Editing a helical minibinder against a ribonuclease P protein

A phenylalanine juts from an arginine-rich helix of the target, a greasy ring amid positive charge. Beside it lie a beta sheet and lysine-bearing loops. The target is the protein component of ribonuclease P from an unclassified Desulfotomaculum, and the binder has 85 residues. Every structure and binding effect described here is calculated, not measured.

Target sequence: MSSCFRIIKKNREFRWVFRVGRSVSNSSLVLYIRRNKDSSEKRFGFSVGKKVGKAVVRNRVKRLLKEICRVNKEVFPCGNDYVIIARKSAALENYHTLLDKLFLLLKKNQGGRAAGKASLGKTSLGKT

Starting binder: QDFSPEGEREAKRIIRQIGKVKLSPNVDEKRIDELFDELIEAYSRAAGRNVSPKEGDDYPDFSQEIWDYFFEVYYDYVDEQKANQ

Co-folded model of the target and the binder:
């Protein structure tokens, strides 16, 4: 429980999250979220492609993202799989910037659900 | 990884097809599934291994590098589509 930080490694797990998961993104990161069957589990996958930089840079970015998720695992609701993809801009960013950007993506997903449209002003009909 | 130029071209083509389907107004998830099966077969040929989908529920685990490559090509495609709008 206290060490429940599981890494997605299997082809089927990544494929499933991409195919059916919901994604939100910004200039530095993409976050996929997919509900899984085990409401007590949360699993994390990380992807850092060659456009982010040389191996040293890619390894640094991946370690930062893993550390962010590990240290802040309580912020990520259970019952989901998360895949975090670094974009080119992530190469220039430090721990705190990546943390803030990832948390904004997580809030964007939760805010859409929490908004429920119960308190919506209804002046704009089209929305994303 | 050790892909031939032909294998790399085939993999990129398939990933871009996945992108086209994923970005469509009415996403055909079954078609995406079929294209992933095709991609796995293309990867297997490029890697010089004989892989049969019928012998297992899942192919041998892709290396992290293969998934990094998938998302790189896919998001290149996504960015191209946004730039062309």
């Amino acid at each position: 429980m206290s060490s429940c930080f599981r890494i997605i490694k299997k082809n089927r797990e990544f494929r499933w999250v991409f195919r059916v998961g919901r994604s939100v993104s910004n200039s530095s990161l993409v976050l996929y979220i997919r509900r899984n069957k085990d409401s007590s589990e949360k699993r994390f996958g990380f992807s850092v492609g060659k456009k982010v930089g040389k191996a040293v840079v890619r390894n640094r970015v991946k370690r930062l993202l893993k550390e962010i998720c590990r240290v802040n695992k309580e912020v990520f609701p259970c019952g989901n799989d998360y895949v975090i993809i670094a974009r080119k801009s992530a190469a220039l960013e430090n721990y705190h910037t990546l943390l803030d950007k990832l948390f904004l993506l997580l809030k964007k997903n939760q805010g859409g659900r929490a908004a429920g449209k119960a308190s919506l002003g209804k002046t704009s009909l089209g929305k994303t | 990884q050790d892909f031939s130029p032909e294998g790399e071209r085939e993999a990129k083509r398939i990933i871009r097809q996945i992108g086209k389907v994923k970005l469509s107004p009415n996403v055909d998830e079954k078609r995406i599934d079929e294209l992933f099966d095709e991609l796995i077969e293309a990867y297997s040929r490029a890697a010089g291994r004989n892989v049969s989908p019928k012998e297992g529920d899942d192919y041998p685990d892709f290396s992290q590098e293969i998934w990094d490559y998938f998302f790189e090509v896919y998001y290149d495609y996504v960015d191209e589509q946004k730039a062309n709008q």

That phenylalanine is target F18. All edits are to the binder, and each mutant is made from and compared with the running best, initially the starting design.

The first mutant is D33E+D58G. In helix 2, D33 forms salt bridges with target R15 and R19, while D58 in helix 3 hydrogen-bonds to target N11. Predicted binding is about unchanged, and the starting design stays. E33 keeps the bridges but loses a backbone hydrogen bond with R15, and G58 has no steady contact. The link from D58 appears dispensable here.

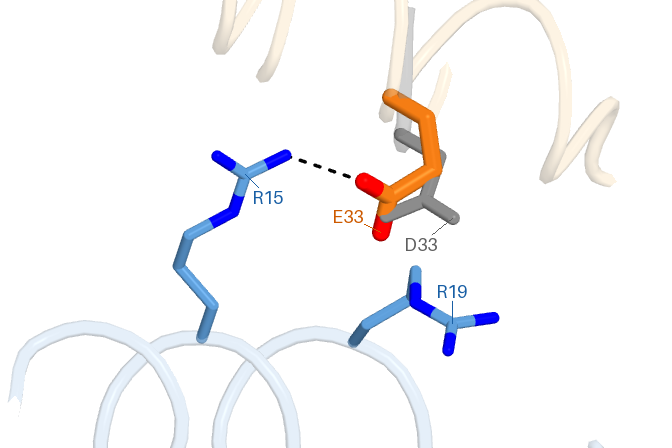
D33E beside target R15 and R19, with the old side chain gray, the new one orange and target residues blue. Throughout, dashed lines are the polar contacts of just the one model drawn; the text counts only contacts that most of the models share.

Next comes K22R+D68L+E72Q. K22 in helix 1 hydrogen-bonds to the backbone of target F18 and R19. In helix 4, D68 bonds to target S47 and the V48 backbone, and E72 to the backbone of target K50 and K51. The result is a large predicted loss, with no reliable pose. Carboxylates accept hydrogen bonds well from backbone amides, so removing these near a lysine-rich loop may be costly.

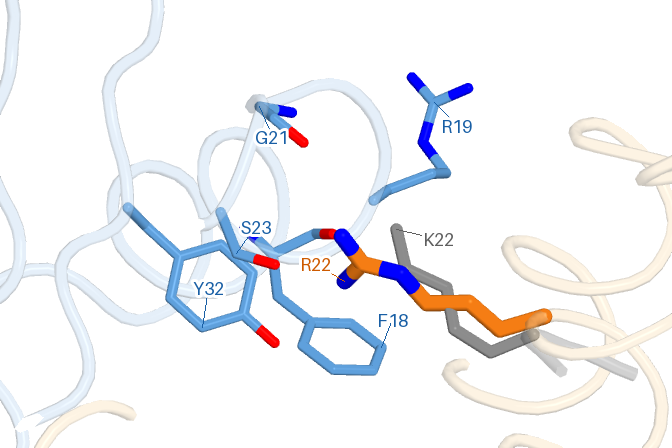
K22R, laid onto the earlier design's pose, near target F18, R19 and G21.

I18V+K22E+D37K alters I18 and K22, both against target F18, and D37, which pairs with target R15. A large predicted loss follows. V18 and E22 still touch the ring, but the backbone bonds from position 22 vanish and K37 finds no steady partner. Glutamate cannot donate hydrogen bonds as lysine does, and K37 brings positive charge toward an arginine. Either could contribute.

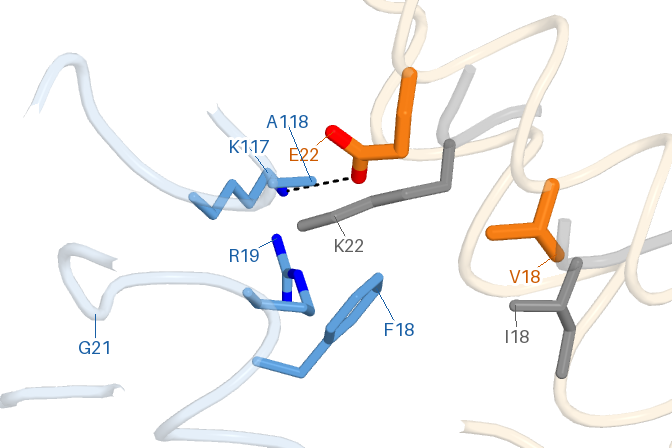
K22E and I18V with target F18, R19 and G21.

F36W+F71Y+Y74W enlarges three aromatics. F36 rests on target R15 and F18, F71 on target Y32, S47 and I85 in the sheet, and Y74 on F18. This mutant takes a large predicted loss and cannot be placed with confidence. Crowding is plausible, though no contacts are available to show it.

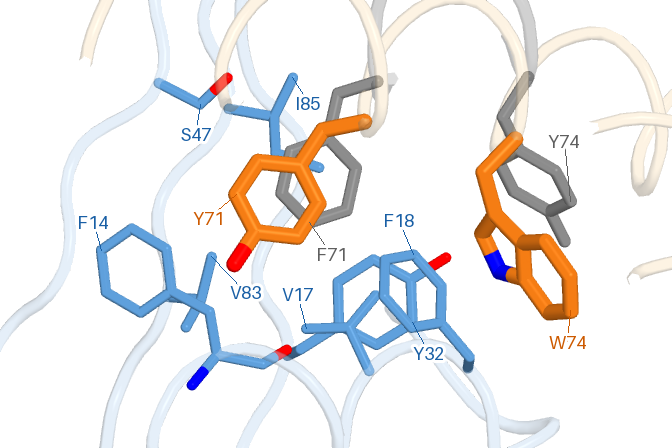
F71Y and Y74W among target F14, F18, Y32 and I85.

In I18W+W67N+Y74I, two neighbors of target F18 change along with W67, which lies across target N11, F14 and R15 and hydrogen-bonds to N11. The predicted loss is large, and the pose is uncertain. A small polar asparagine may cover F14 poorly, but reshaping the surroundings of F18 could matter as much.

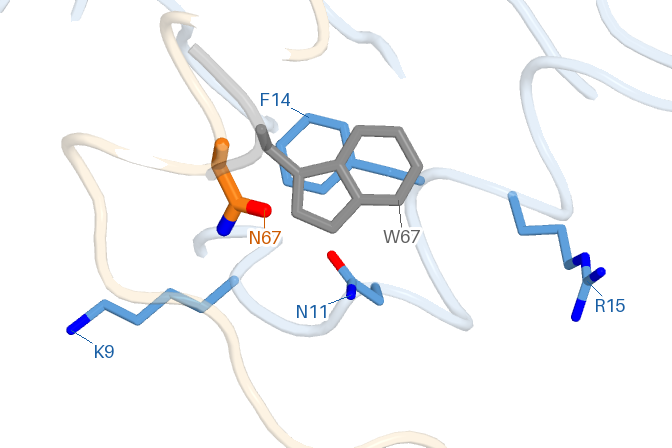
W67N near target N11, F14 and R15.

E29K+F36I+F70D replaces E29, which leans on target R19, and the F36 and F70 rings that meet target F18. It brings a large predicted loss. K29 shifts to target V20, I36 touches only R15, D70 has no steady contact, and binder D33 loses its bridge to R15. Stripping nonpolar cover from F18 is a likely cost, perhaps compounded by the charge reversal.

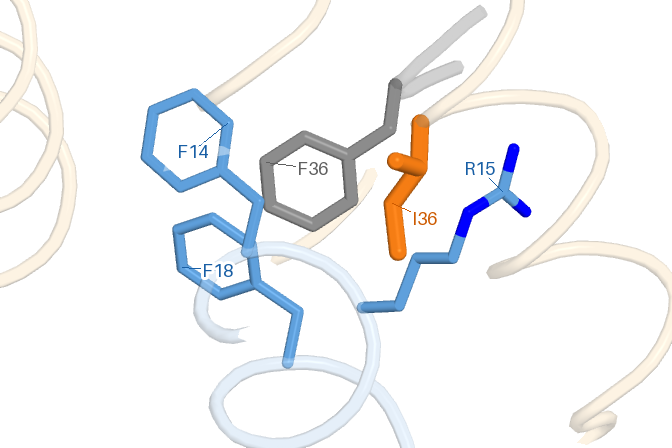
F36I beside target F14, R15 and F18.

D33E+F71Y+Y74L revisits the acid facing target R15 and R19, the ring on the sheet and the tyrosine on target F18. The outcome is a large predicted loss. E33 bridges only to R19, Y71 reaches target F18 and V83 but leaves Y32, and L74 still touches F18. D33E was tolerated in the first mutant, so suspicion falls on the aromatic edits. A hydroxyl may sit badly on the sheet's nonpolar residues.

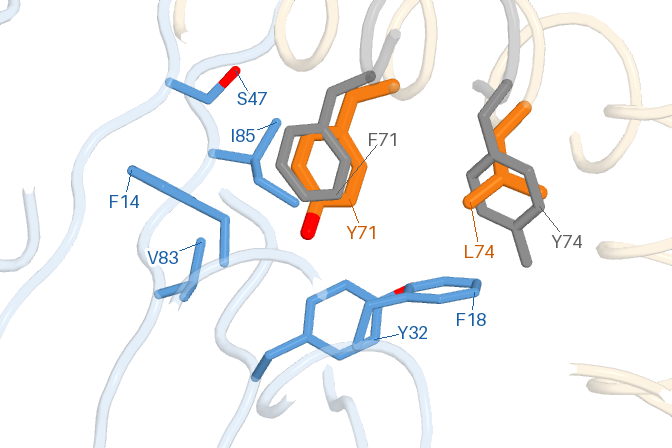
F71Y and Y74L with target F18, Y32, V83 and I85.

D68Q+F70M changes the aspartate bonded to target S47 and V48 and a phenylalanine against target F18. A large predicted loss results, without a dependable binding position. Glutamine is longer and neutral, and methionine lacks a flat face. Either might spoil the fit, and their effects cannot be separated.

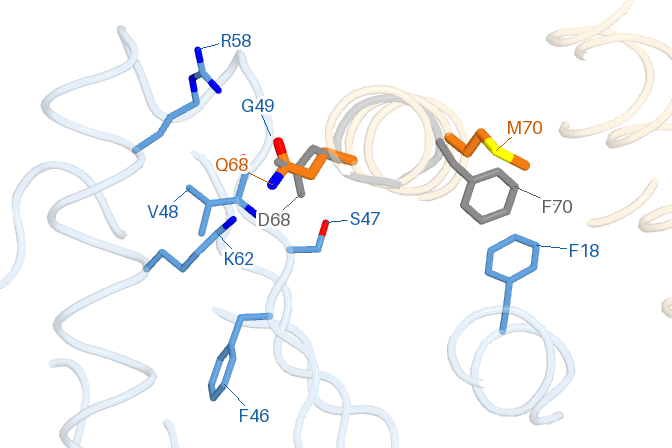
D68Q and F70M near target F18, S47 and V48.

K22F+D57W swaps the lysine bonded to the backbone of target F18 and R19, and a helix 3 aspartate that only grazes target R12. This gives a predicted gain and becomes the running best. F22 lies against F18 and R19, and W57 against target N11, while binder I18 slips off F18. Added nonpolar contact may outweigh the missing hydrogen bonds, though neither edit is tested alone.

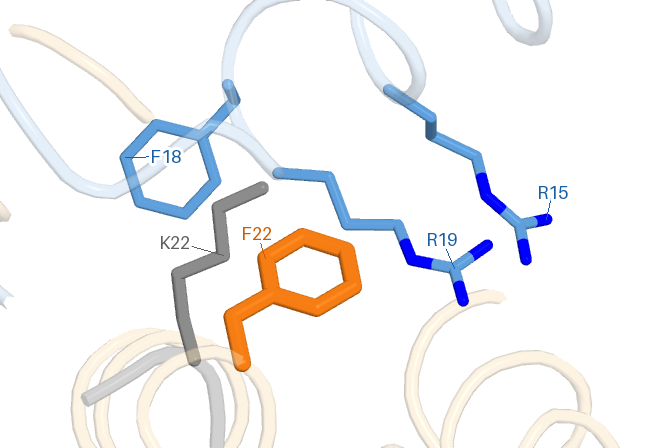
K22F by target R15, F18 and R19, with the old binder laid onto the new pose.

W57Q+P60W edits that tryptophan on target N11 and P60, a helix 4 proline against target K9. The mutant suffers a large predicted loss and has no convincing pose. Proline restricts the backbone, so a bulky replacement could disturb the local fold just as the contact from W57 is removed.

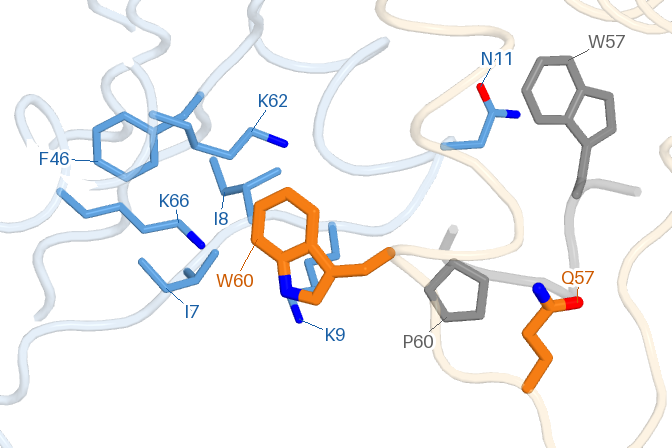
P60W and W57Q, laid onto the earlier design's pose, near target K9 and N11.

In E29R+F36Y+E72K, E29 starts out paired with target R19, F36 against target R15, and E72 bonded to the backbone of target K50 and K51. The predicted loss is large, and no trustworthy complex emerges. Turning acids into bases opposite a positive surface suggests repulsion, with the hydroxyl of Y36 another possible burden.

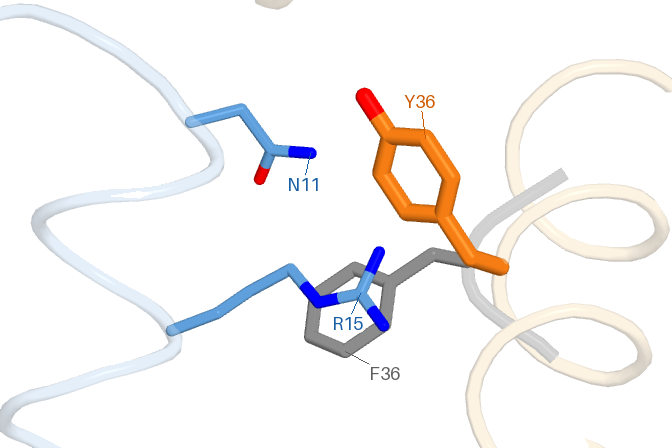
F36Y, laid onto the earlier design's pose, beside target N11 and R15.

K20I+P60R+E72M changes K20, which has no steady target contact, P60 on target K9, and E72 at the target's K50 and K51 loop. The outcome is a large predicted loss. I20 stays off the target, R60 touches K9, and binder W57 leaves target N11. M72 rests on the lysines without bonding to their backbone, which suggests that mere contact cannot replace the carboxylate. R60 also adds like charge beside K9.

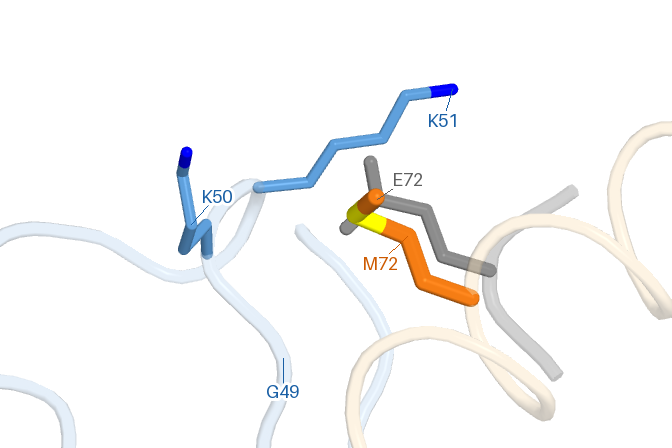
E72M at target G49, K50 and K51.

K20V+Y74N pairs the same noncontacting lysine with Y74, here against target F18 and L125. It comes out as a predicted loss. V20 makes no steady contact, and N74 keeps F18 but not L125. The smaller polar side chain probably covers the ring less well, although valine could also weaken helix 1.

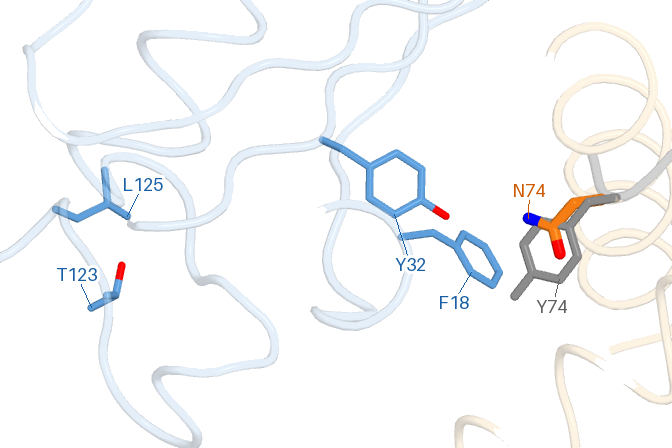
Y74N with target F18, Y32 and L125.

F22K+W57D+W67M restores two starting residues, replacing F22 on target F18 and R19 and W57 on target N11. It also changes W67, which bonds to N11 and covers target F14, R15 and F18. A predicted gain makes this the running best. K22 regains its backbone bonds, D57 forms a salt bridge with target R12 and bonds to the N11 backbone, and M67 settles against N11 and F14. Only W67M now differs from the starting design, already surpassed, so methionine earns the credit over that design. Its flexible nonpolar chain may fit better than the rigid indole.

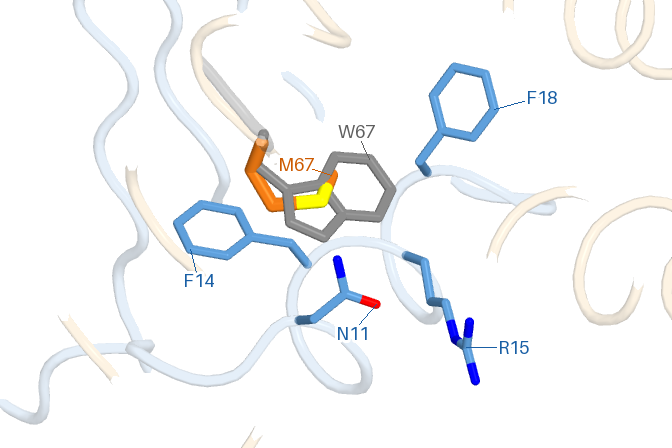
W67M among target N11, F14, R15 and F18.

G7A+I15T+Y75H alters two helix 1 positions lacking steady target contacts, plus Y75, which lies on target V30 and Y32 and hydrogen-bonds to Y32. There is no clear predicted gain or loss, so the edits are not kept. A7 and T15 stay off the target, and H75 preserves the tyrosine's contacts, as a polar ring reasonably can.

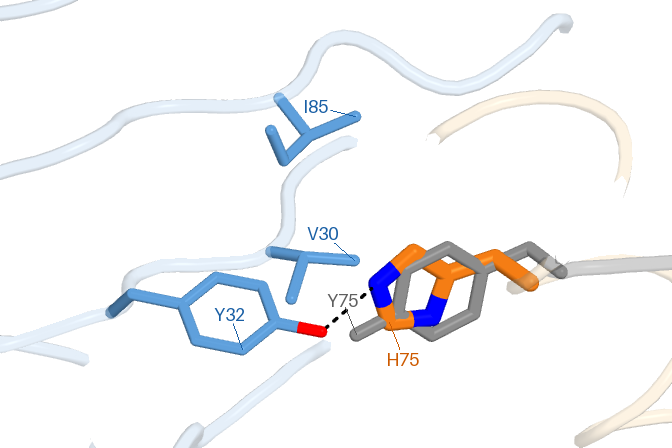
Y75H beside target V30, Y32 and I85.

E29Q+F36L changes the glutamate that bridges to target R19 and touches V20, and the ring on target R15 and F18. The predicted loss is large. Q29 bonds to the R19 backbone but cannot form the salt bridge, L36 no longer reaches F18, and binder D33 loses its bridge to R15. Both charge and ring size may matter along helix 2.

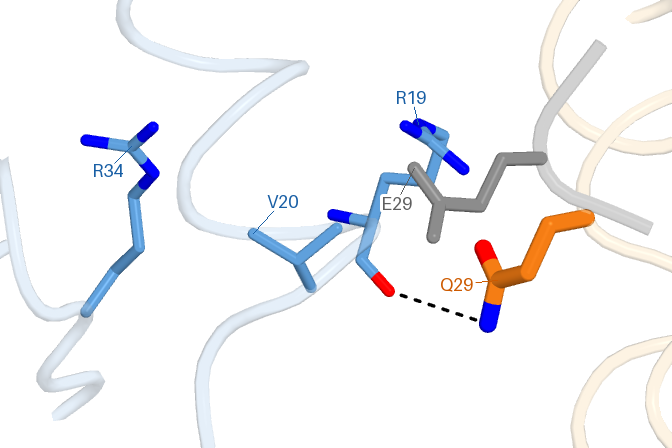
E29Q near target R19, V20 and R34.

G7A+G56A+Y75H replaces glycines in helices 1 and 3, neither in steady contact with the target, and again the tyrosine on target V30 and Y32. The edits yield a predicted gain and are kept. Neither alanine gains a steady contact, H75 holds the same partners, and binder F71 adds contact with Y32. The contacts explain little. Alanine may stabilize the helices, and comparison with G7A+I15T+Y75H suggests that G56A helps, that I15T masked a benefit, or both.

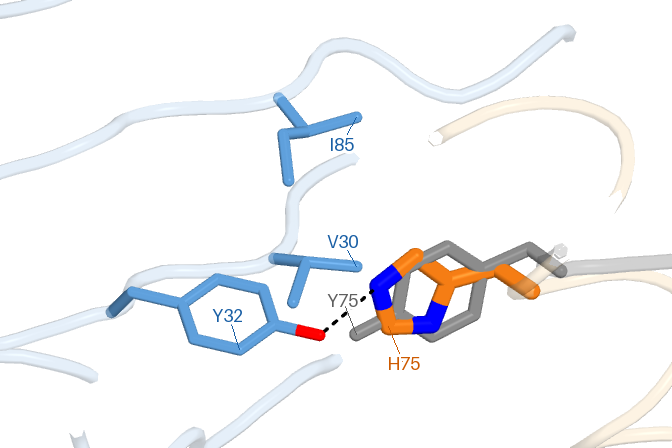
Y75H with target V30, Y32 and I85.

The overall best is G7A+G56A+W67M+Y75H, a large predicted gain over the starting design, with a confidently modelled interface.

Final binder: QDFSPEAEREAKRIIRQIGKVKLSPNVDEKRIDELFDELIEAYSRAAGRNVSPKEADDYPDFSQEIMDYFFEVYHDYVDEQKANQ

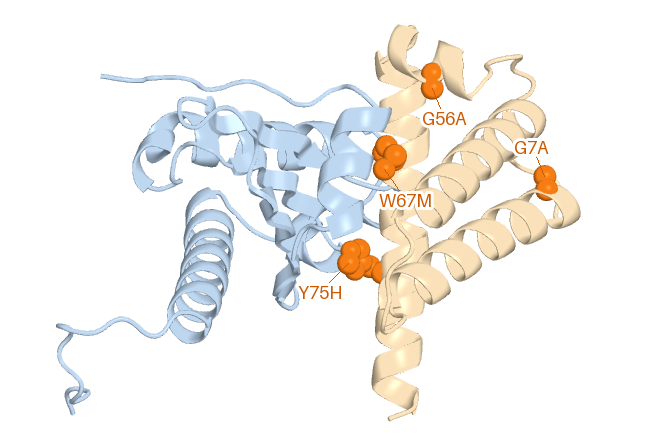
The whole final complex, with the target pale blue, the binder pale orange and side chains that differ from the start as orange spheres.

For this target, the predictions favor a nonpolar center bordered by acids. Binder I18, F36, F70, F71 and Y74 surround target F18, with F71 also covering the sheet. Methionine is favored over tryptophan at binder position 67, against target N11 and F14. Position 75 accepts histidine or tyrosine to bond with target Y32, and position 22 accommodates lysine or phenylalanine. Alanines at 7 and 56 may support the fold.

Around the center, the favored design sets binder E29, D33 and D37 against target R15 and R19, D57 against R12, D76 against K51 and D79 against R87. Binder D68 and E72 hydrogen-bond along the target stretch from S47 to K51. The predictions argue against neutralizing or reversing the acids at 29, 37, 68 and 72, replacing P60, or changing the rings at 36, 70, 71 and 74, even conservatively. These edits were all tried in combinations, so the warnings are firmer for the groups than for any single position.